# Minibinder design review: Snakin-2-like

The target was Snakin-2-like, from Mesangiospermae.

Target sequence: MFWLAWHVVDCDGLCKVRCGLHSRPNVCTRACGTCCKRCKCVPPGTYGNREMCGSCYTDMKTHGNRTKCP

Starting binder sequence: SKEEIEFYIQLGMNIATKIDIHLVSFIKLKRKKKRSKEDEKQIAEDKRAILALLGELREVINKLKELGQLKMARLFQKLVNQKIRQLQAQ

A model of the two together, with the target as the first chain:
Amino acid sequence: MFWLAWHVVDCDGLCKVRCGLHSRPNVCTRACGTCCKRCKCVPPGTYGNREMCGSCYTDMKTHGNRTKCP
Amino acid sequence: SKEEIEFYIQLGMNIATKIDIHLVSFIKLKRKKKRSKEDEKQIAEDKRAILALLGELREVINKLKELGQLKMARLFQKLVNQKIRQLQAQ
Repeated sequence: MFWLAWHVVDCDGLCKVRCGLHSRPNVCTRACGTCCKRCKCVPPGTYGNREMCGSCYTDMKTHGNRTKCP
Repeated sequence: SKEEIEFYIQLGMNIATKIDIHLVSFIKLKRKKKRSKEDEKQIAEDKRAILALLGELREVINKLKELGQLKMARLFQKLVNQKIRQLQAQ
């Protein structure tokens, strides 16, 4: 499907779902969007499973050396 | 084959997204203090859809195991377990 044809990821749509239960959704969607654009992946679930998007998603840090990607 | 493996991994990810759409809806409605008849109907529909999609995801897991993709099958199994726990917590 779109994975095979374009490698196009709907980052906005996927991040809306990922962050749908987050206590601070706007913070979550902003970080998720940045990570999705760089890694072309959003982990399944509303939390956890970050390893399914690989080291790009799991290893990205903020300037404060905290995990960036939700 | 490599193409077959990639197909089932993507199918599993697509099914997982559909589950999450229904689960977000389900959890948000269960959190409401006062629910309408329409809300209760939607909760039942979301739960039914999630359970059906979990069945489909289990079949993807079985196919990945047949294709020798045990690590990916274990990751999808963890996801299934997570979704069941989220449903049971409501």

All structures and outcomes described here were predicted by computation, and none was measured.

## Step 1: threonine 17 to tyrosine

Thr17, in the binder's first helix, only grazed target Leu14. With tyrosine in its place, the design scored far above the start and became the baseline. Tyr17 lay against target Leu14 and Pro44 and hydrogen-bonded to the backbone of target Val42, while binder Leu79 gained contact with target Met52. The ring probably filled a nonpolar space that threonine could not span, bringing its hydroxyl within reach of the backbone.

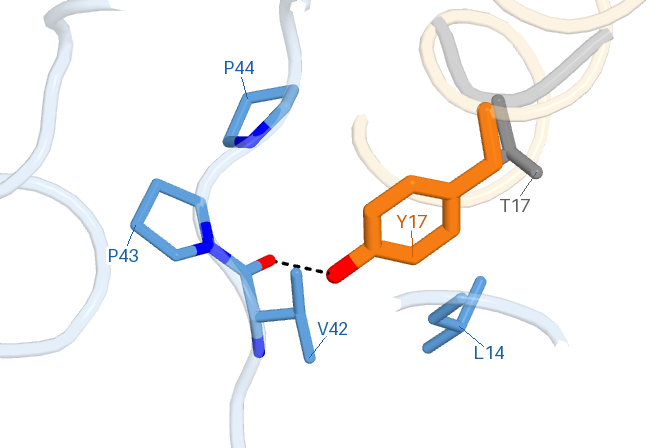
Threonine 17 (gray) to tyrosine (orange), with target Leu14, Val42, Pro43 and Pro44 in blue. In every panel, a dashed line is a polar contact in that particular model; the discussion ignores those that don't recur across predictions.

## Step 2: aspartate 20 to leucine

Binder Asp20, also in the first helix, rested on target Gly45 and hydrogen-bonded to its backbone. Predicted affinity fell sharply when leucine replaced it, so aspartate stayed. Leu20 touched target Val17, Arg18, Gly45 and Thr46 but could not make the hydrogen bond, and binder Lys28 lost its own bond to the backbone of target Gly20. Broader contact apparently did not make up for the missing polar interactions.

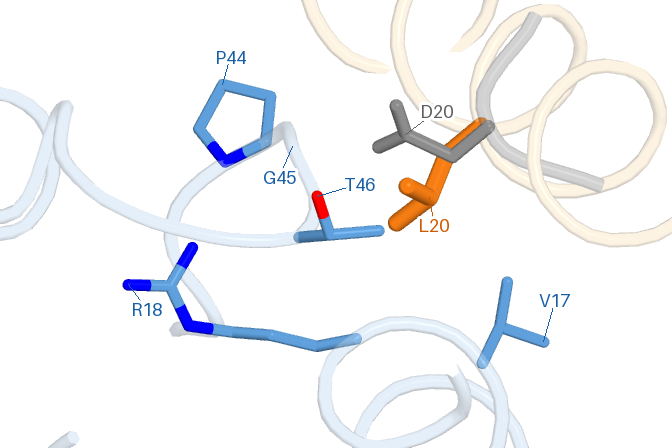
Aspartate 20 to leucine, with target Val17, Arg18, Gly45 and Thr46.

## Step 3: leucine 79 to tryptophan

In the binder's third helix, tryptophan replaced Leu79, which sat against target Pro44, Asn49 and Met52. The variant scored far below the baseline and was dropped. Trp79 contacted target Pro44, Gly45 and Asn49 and bonded to the Pro44 backbone, but it left Met52, and binder Gln86 lost its hydrogen bond to target Thr46. The bulky ring may have disturbed the seating of the helix.

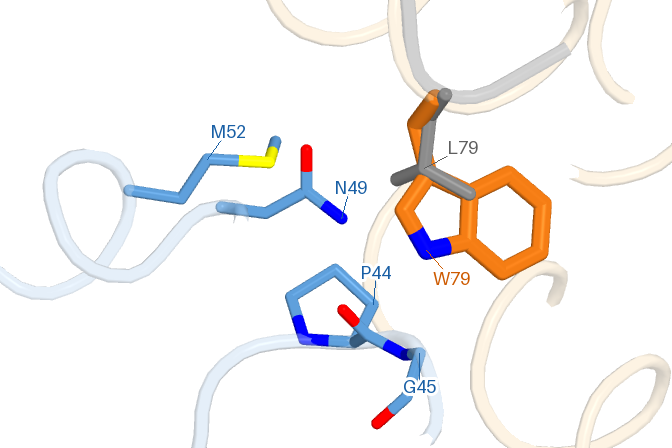
Leucine 79 to tryptophan, with target Pro44, Gly45, Asn49 and Met52.

## Step 4: glutamine 10 to tyrosine

Gln10, early in the binder's first helix, leaned on target Trp6. Replacing it with tyrosine left predicted affinity about the same, and the baseline stood. Tyr10 merely brushed target Trp3, suggesting that the Trp6 contact had contributed little.

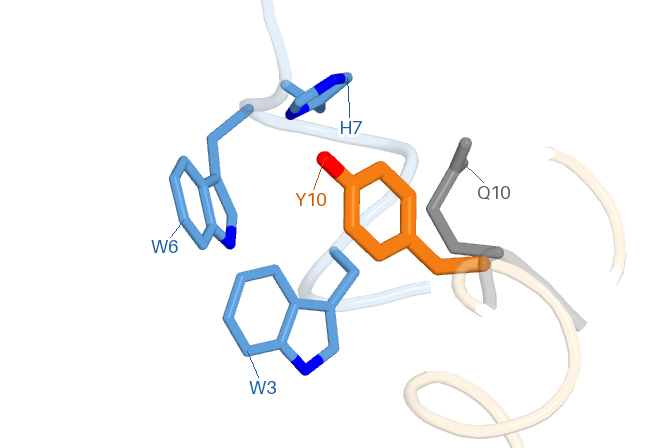
Glutamine 10 to tyrosine, with target Trp3, Trp6 and His7.

## Step 5: alanine 44 to glutamate

Glutamate replaced binder Ala44, a second-helix residue with no lasting hold on the target. The design scored level with the baseline and was not kept. Glu44 did not engage the target either, so its charge was probably too distant to matter.

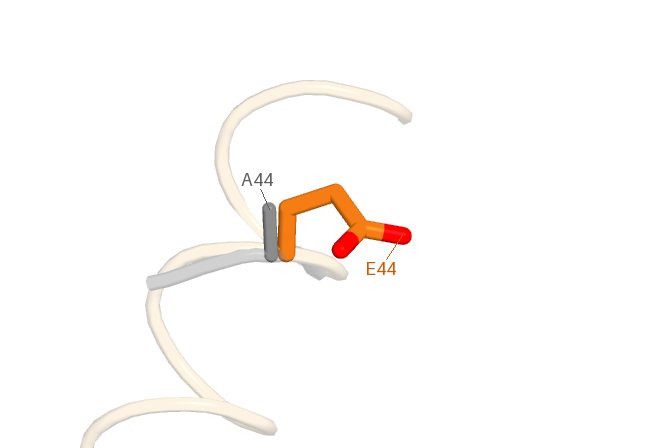
Alanine 44 to glutamate, with no target residue near enough to draw.

## Step 6: tyrosine 17 to valine

Binder Tyr17, which touched target Leu14 and Pro44 and bonded to the Val42 backbone, was exchanged for valine. Predicted affinity fell, and tyrosine was retained. The valine kept only the Leu14 contact, and binder Leu79 parted from target Met52. Nonpolar character alone seemed insufficient without tyrosine's reach and hydroxyl.

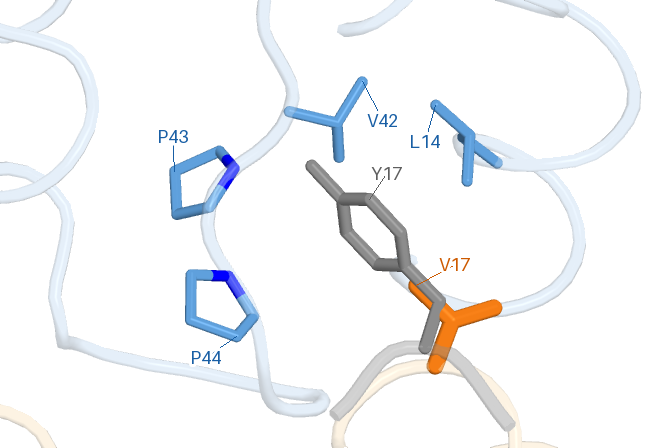
Tyrosine 17 to valine, with target Leu14, Val42, Pro43 and Pro44.

## Step 7: phenylalanine 7 to methionine

Phe7, in the binder's first helix, had no consistent target partner. A methionine there scored about even with the baseline, which remained in place. Met7 found no partner either. Binder Leu79 lost its contact with target Met52, apparently at little cost.

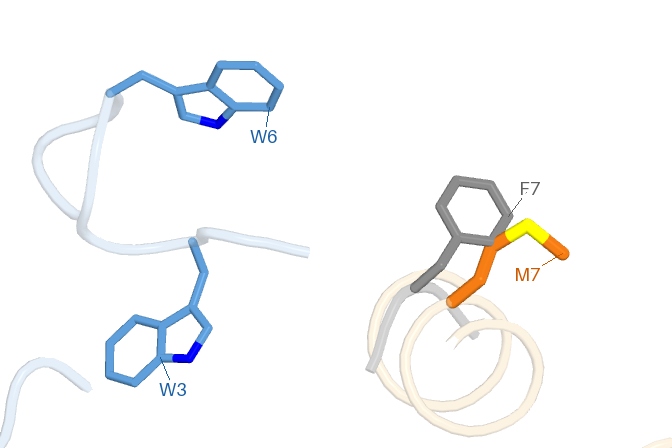
Phenylalanine 7 to methionine, with target Trp3 and Trp6.

## Step 8: leucine 79 to valine

Valine replaced binder Leu79 where it met target Pro44, Asn49 and Met52. This design scored above the baseline and was carried forward. Val79 still touched Pro44 and Met52 but no longer Asn49, so added contact did not explain the gain. Taken with the tryptophan result, it suggested a tight space where a smaller side chain let the helix settle more easily.

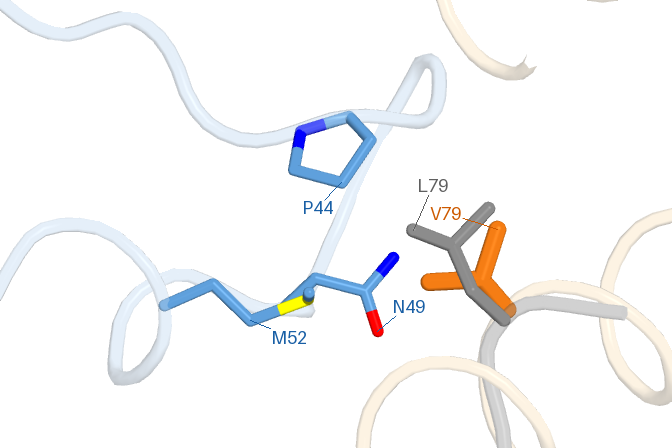
Leucine 79 to valine, with target Pro44, Asn49 and Met52.

## Step 9: glutamate 6 to serine

Near the binder's amino terminus, Glu6 made glancing contact with target Trp3. Predicted affinity held steady with serine, and the replacement was not adopted. Ser6 had no persistent contact, which suggested that this edge of the interface mattered little.

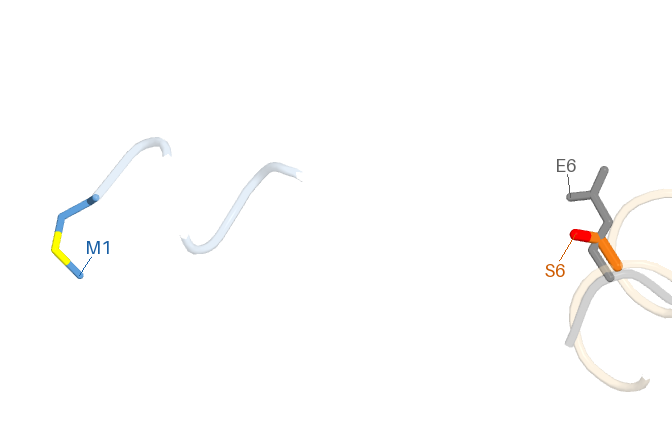
Glutamate 6 to serine, with target Met1.

## Step 10: tyrosine 17 to methionine

Methionine took the place of binder Tyr17, which spanned target Leu14 and Pro44 and bonded to the Val42 backbone. The result scored below the baseline and was set aside. Met17 only skimmed target Leu14 and Val17, and binder Val79 lost touch with target Met52. As with valine, the likely shortcoming was the lack of a broad ring and its hydrogen-bonding tip.

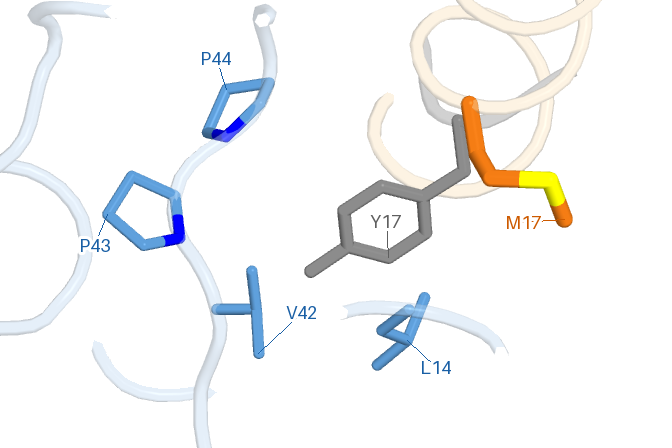
Tyrosine 17 to methionine, with target Leu14, Val42, Pro43 and Pro44.

## Step 11: asparagine 62 to proline

Asn62, in the binder's second helix, made no regular contact with the target and was changed to proline. Predicted affinity was essentially unchanged, and asparagine stayed. Pro62 also lay outside the interface. Proline tends to disrupt helices, however, and an assessment of the interface could have missed a cost to folding.

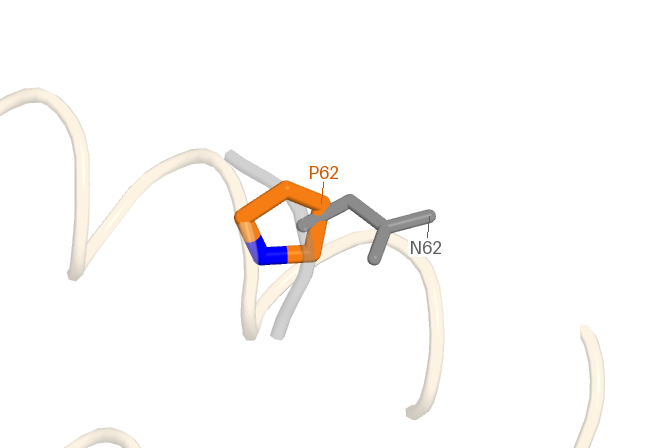
Asparagine 62 to proline, with no target residue in drawing range.

## Step 12: aspartate 20 to leucine

With Val79 now in the binder, leucine was again substituted for Asp20, which touched target Gly45 and bonded to its backbone. The design scored far below the baseline and was discarded. Leu20 reached target Val17, Arg18, Gly45 and Thr46 without the hydrogen bond. Binder Val24 shifted from target Gly20 and Leu21 to Val17, binder Tyr17 lost target Pro44, and binder Gln10 gained target Trp6. Both leucine variants lacked the Gly45 bond, making its loss the likeliest cause.

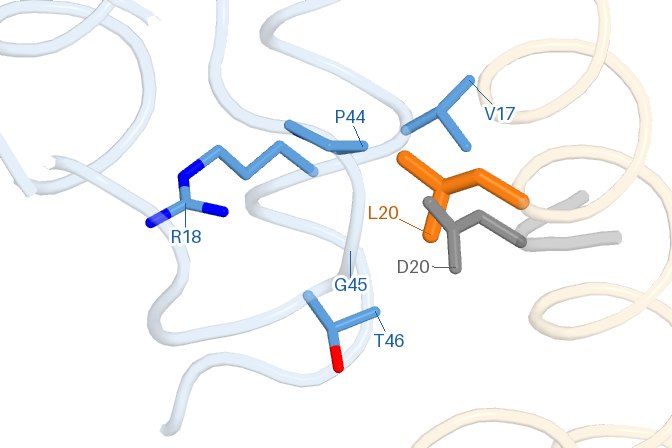
Aspartate 20 to leucine, with target Val17, Arg18, Pro44, Gly45 and Thr46.

## Step 13: lysine 2 to isoleucine

Lys2, at the start of the binder's first helix, formed no stable target contact. The isoleucine variant scored on a par with the baseline and was not taken further. Ile2 was equally unengaged, which probably explained why removing the charge made little difference.

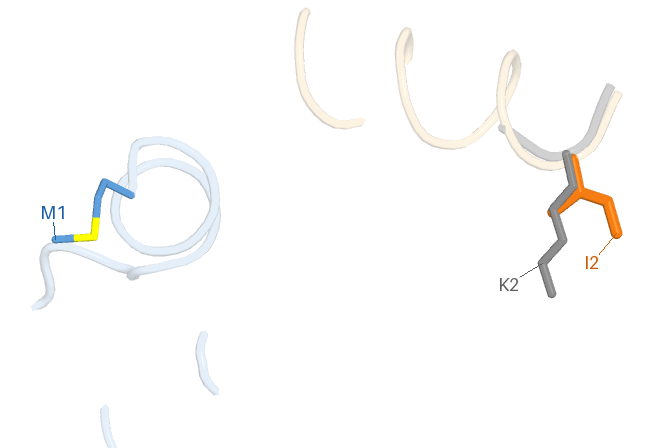
Lysine 2 to isoleucine, with target Met1.

## Step 14: lysine 83 to tyrosine

Binder Lys83, in the third helix, lightly touched target Gly45. When it became tyrosine, predicted affinity rose, giving a new baseline. Tyr83 pressed against Gly45 and hydrogen-bonded to its backbone. Binder Val24 gained target Val17, binder Val79 traded target Met52 for Asn49, and binder Tyr17 lost target Pro44. Glycine leaves its backbone exposed, which plausibly suited a flat ring with a polar tip.

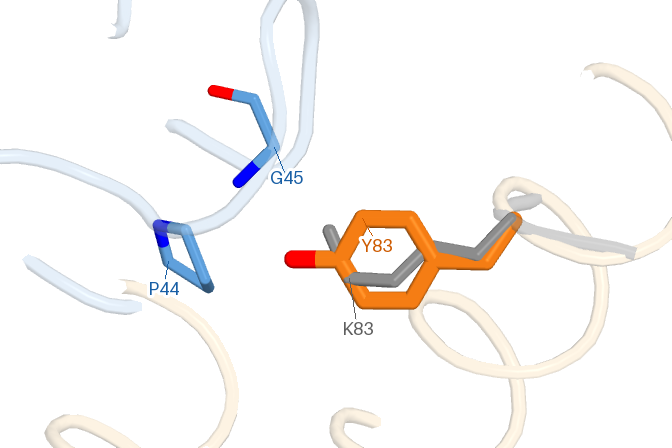
Lysine 83 to tyrosine, with target Pro44 and Gly45.

## Step 15: leucine 75 to methionine

Leu75, in the binder's third helix, lay against target Glu51 and Met52. Methionine there scored about the same as the baseline, so leucine remained. Met75 preserved both contacts. A salt bridge between binder Lys78 and target Glu51 disappeared, suggesting that it was dispensable.

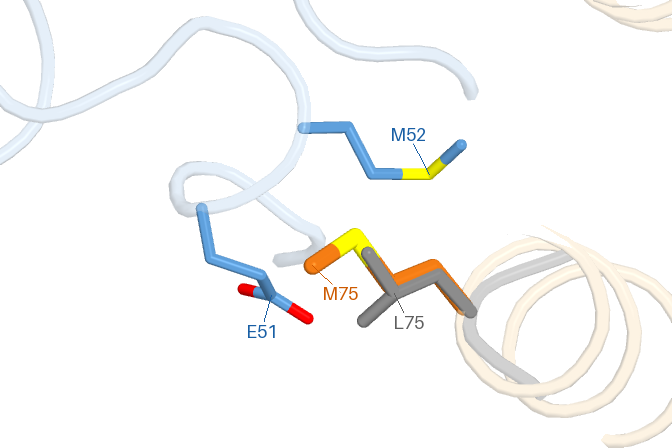
Leucine 75 to methionine, with target Glu51 and Met52.

## Step 16: glutamate 56 to leucine

Leucine replaced Glu56, which sat in the binder's second helix without a regular target partner. Predicted affinity hardly moved, and the baseline was kept. Leu56 also stayed clear of the target, consistent with this helix serving mainly as a scaffold.

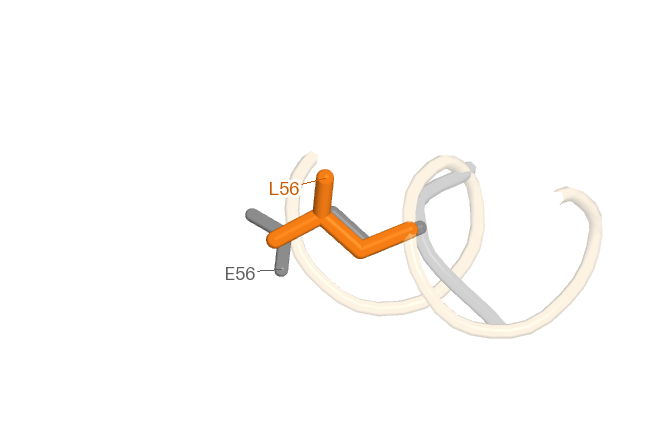
Glutamate 56 to leucine, with no target residue close enough to show.

## Step 17: glutamine 10 to histidine

Binder Gln10, which in this baseline rested against target His7, was changed to histidine. The variant scored roughly level and was not retained. His10 made no sustained target contact. As in step 4, giving up the glutamine's contact seemed to cost little.

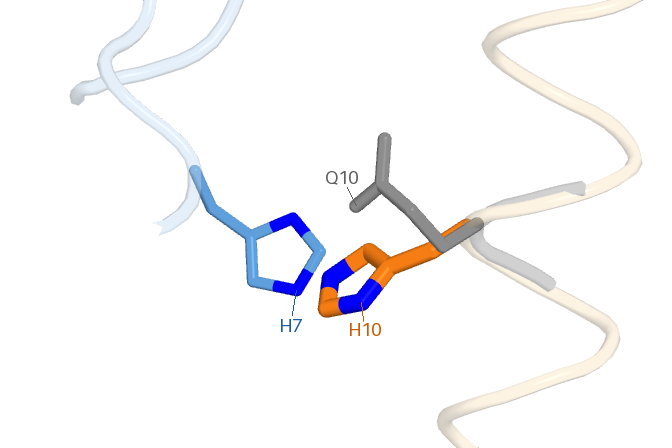
Glutamine 10 to histidine, with target His7.

## Step 18: leucine 75 to valine

Valine was substituted for binder Leu75, the neighbor of target Glu51 and Met52. Predicted affinity stayed about where it was, and so the baseline did not change. Val75 touched only Met52, which binder Met72 now also reached. Every residue tried at position 75 covered target Met52, perhaps explaining the tolerance.

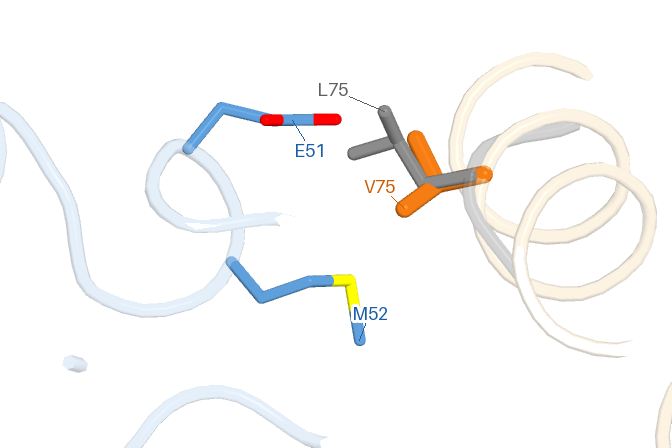
Leucine 75 to valine, with target Glu51 and Met52.

## Step 19: aspartate 20 to asparagine

Asparagine replaced binder Asp20, which still sat on target Gly45 and bonded to its backbone. The design scored close to the baseline, and aspartate was kept. Asn20 preserved both interactions and added contact with target Thr46, while binder Ala16 met target Pro44. Set beside the leucine results, this suggested that the position depended on hydrogen bonding more than on negative charge.

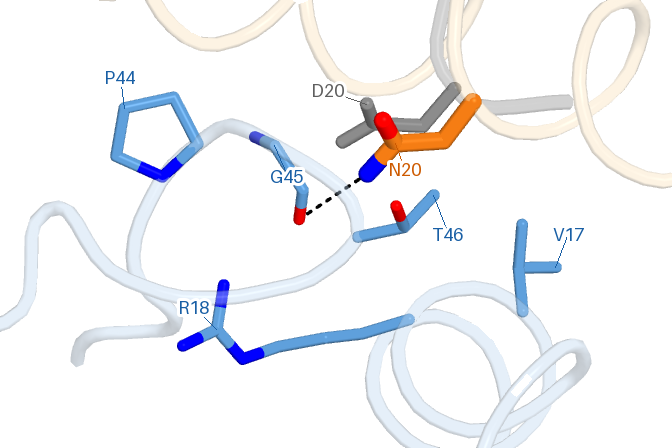
Aspartate 20 to asparagine, with target Val17, Arg18, Pro44, Gly45 and Thr46.

## The final design

The best design came from step 14 and scored far above the start, with a confidently predicted interface. It carried threonine 17 to tyrosine, leucine 79 to valine and lysine 83 to tyrosine.

Final binder sequence: SKEEIEFYIQLGMNIAYKIDIHLVSFIKLKRKKKRSKEDEKQIAEDKRAILALLGELREVINKLKELGQLKMARLFQKVVNQYIRQLQAQ

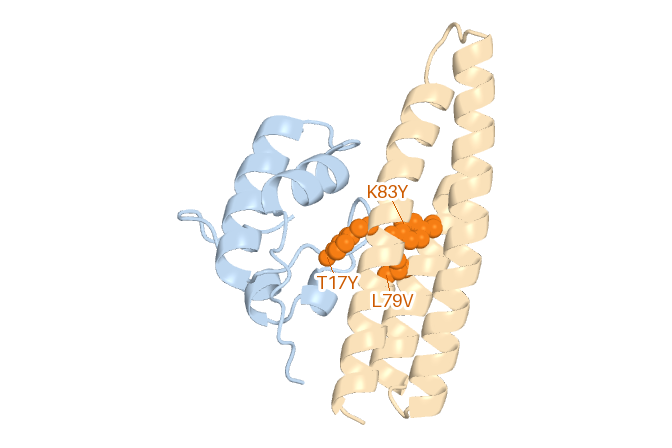
The final complex, with the target in pale blue, the binder in pale orange and side chains that differ from the start as orange spheres.

## What the predictions favored

The predictions favored a binder whose first and third helices gripped the target loop from Val42 to Asn49, largely through its backbone. Binder position 17 did best with tyrosine, which covered target Leu14 and bonded to Val42. Position 20 called for a hydrogen-bonding side chain facing target Gly45, either aspartate or asparagine, and position 83 preferred tyrosine to lysine beside the same glycine. Position 79 favored a compact nonpolar residue, while position 75 accepted leucine, methionine or valine against target Met52.

Other binder residues contributed contacts but were never varied, so their importance remained untested. Binder Ile21, Val24, Ile27 and Lys28 covered the target patch of Val17, Gly20 and Leu21. Binder Met13 and Phe76 met target Pro44 and Met52, respectively, and binder Gln82 and Gln86 supplied hydrogen bonds to target Thr46, Tyr47 and Asn49.

Replacements near the binder's amino terminus or in its second helix brought no predicted benefit. The ones to avoid, on these predictions, were valine or methionine at position 17 and, above all, leucine at position 20 and tryptophan at position 79.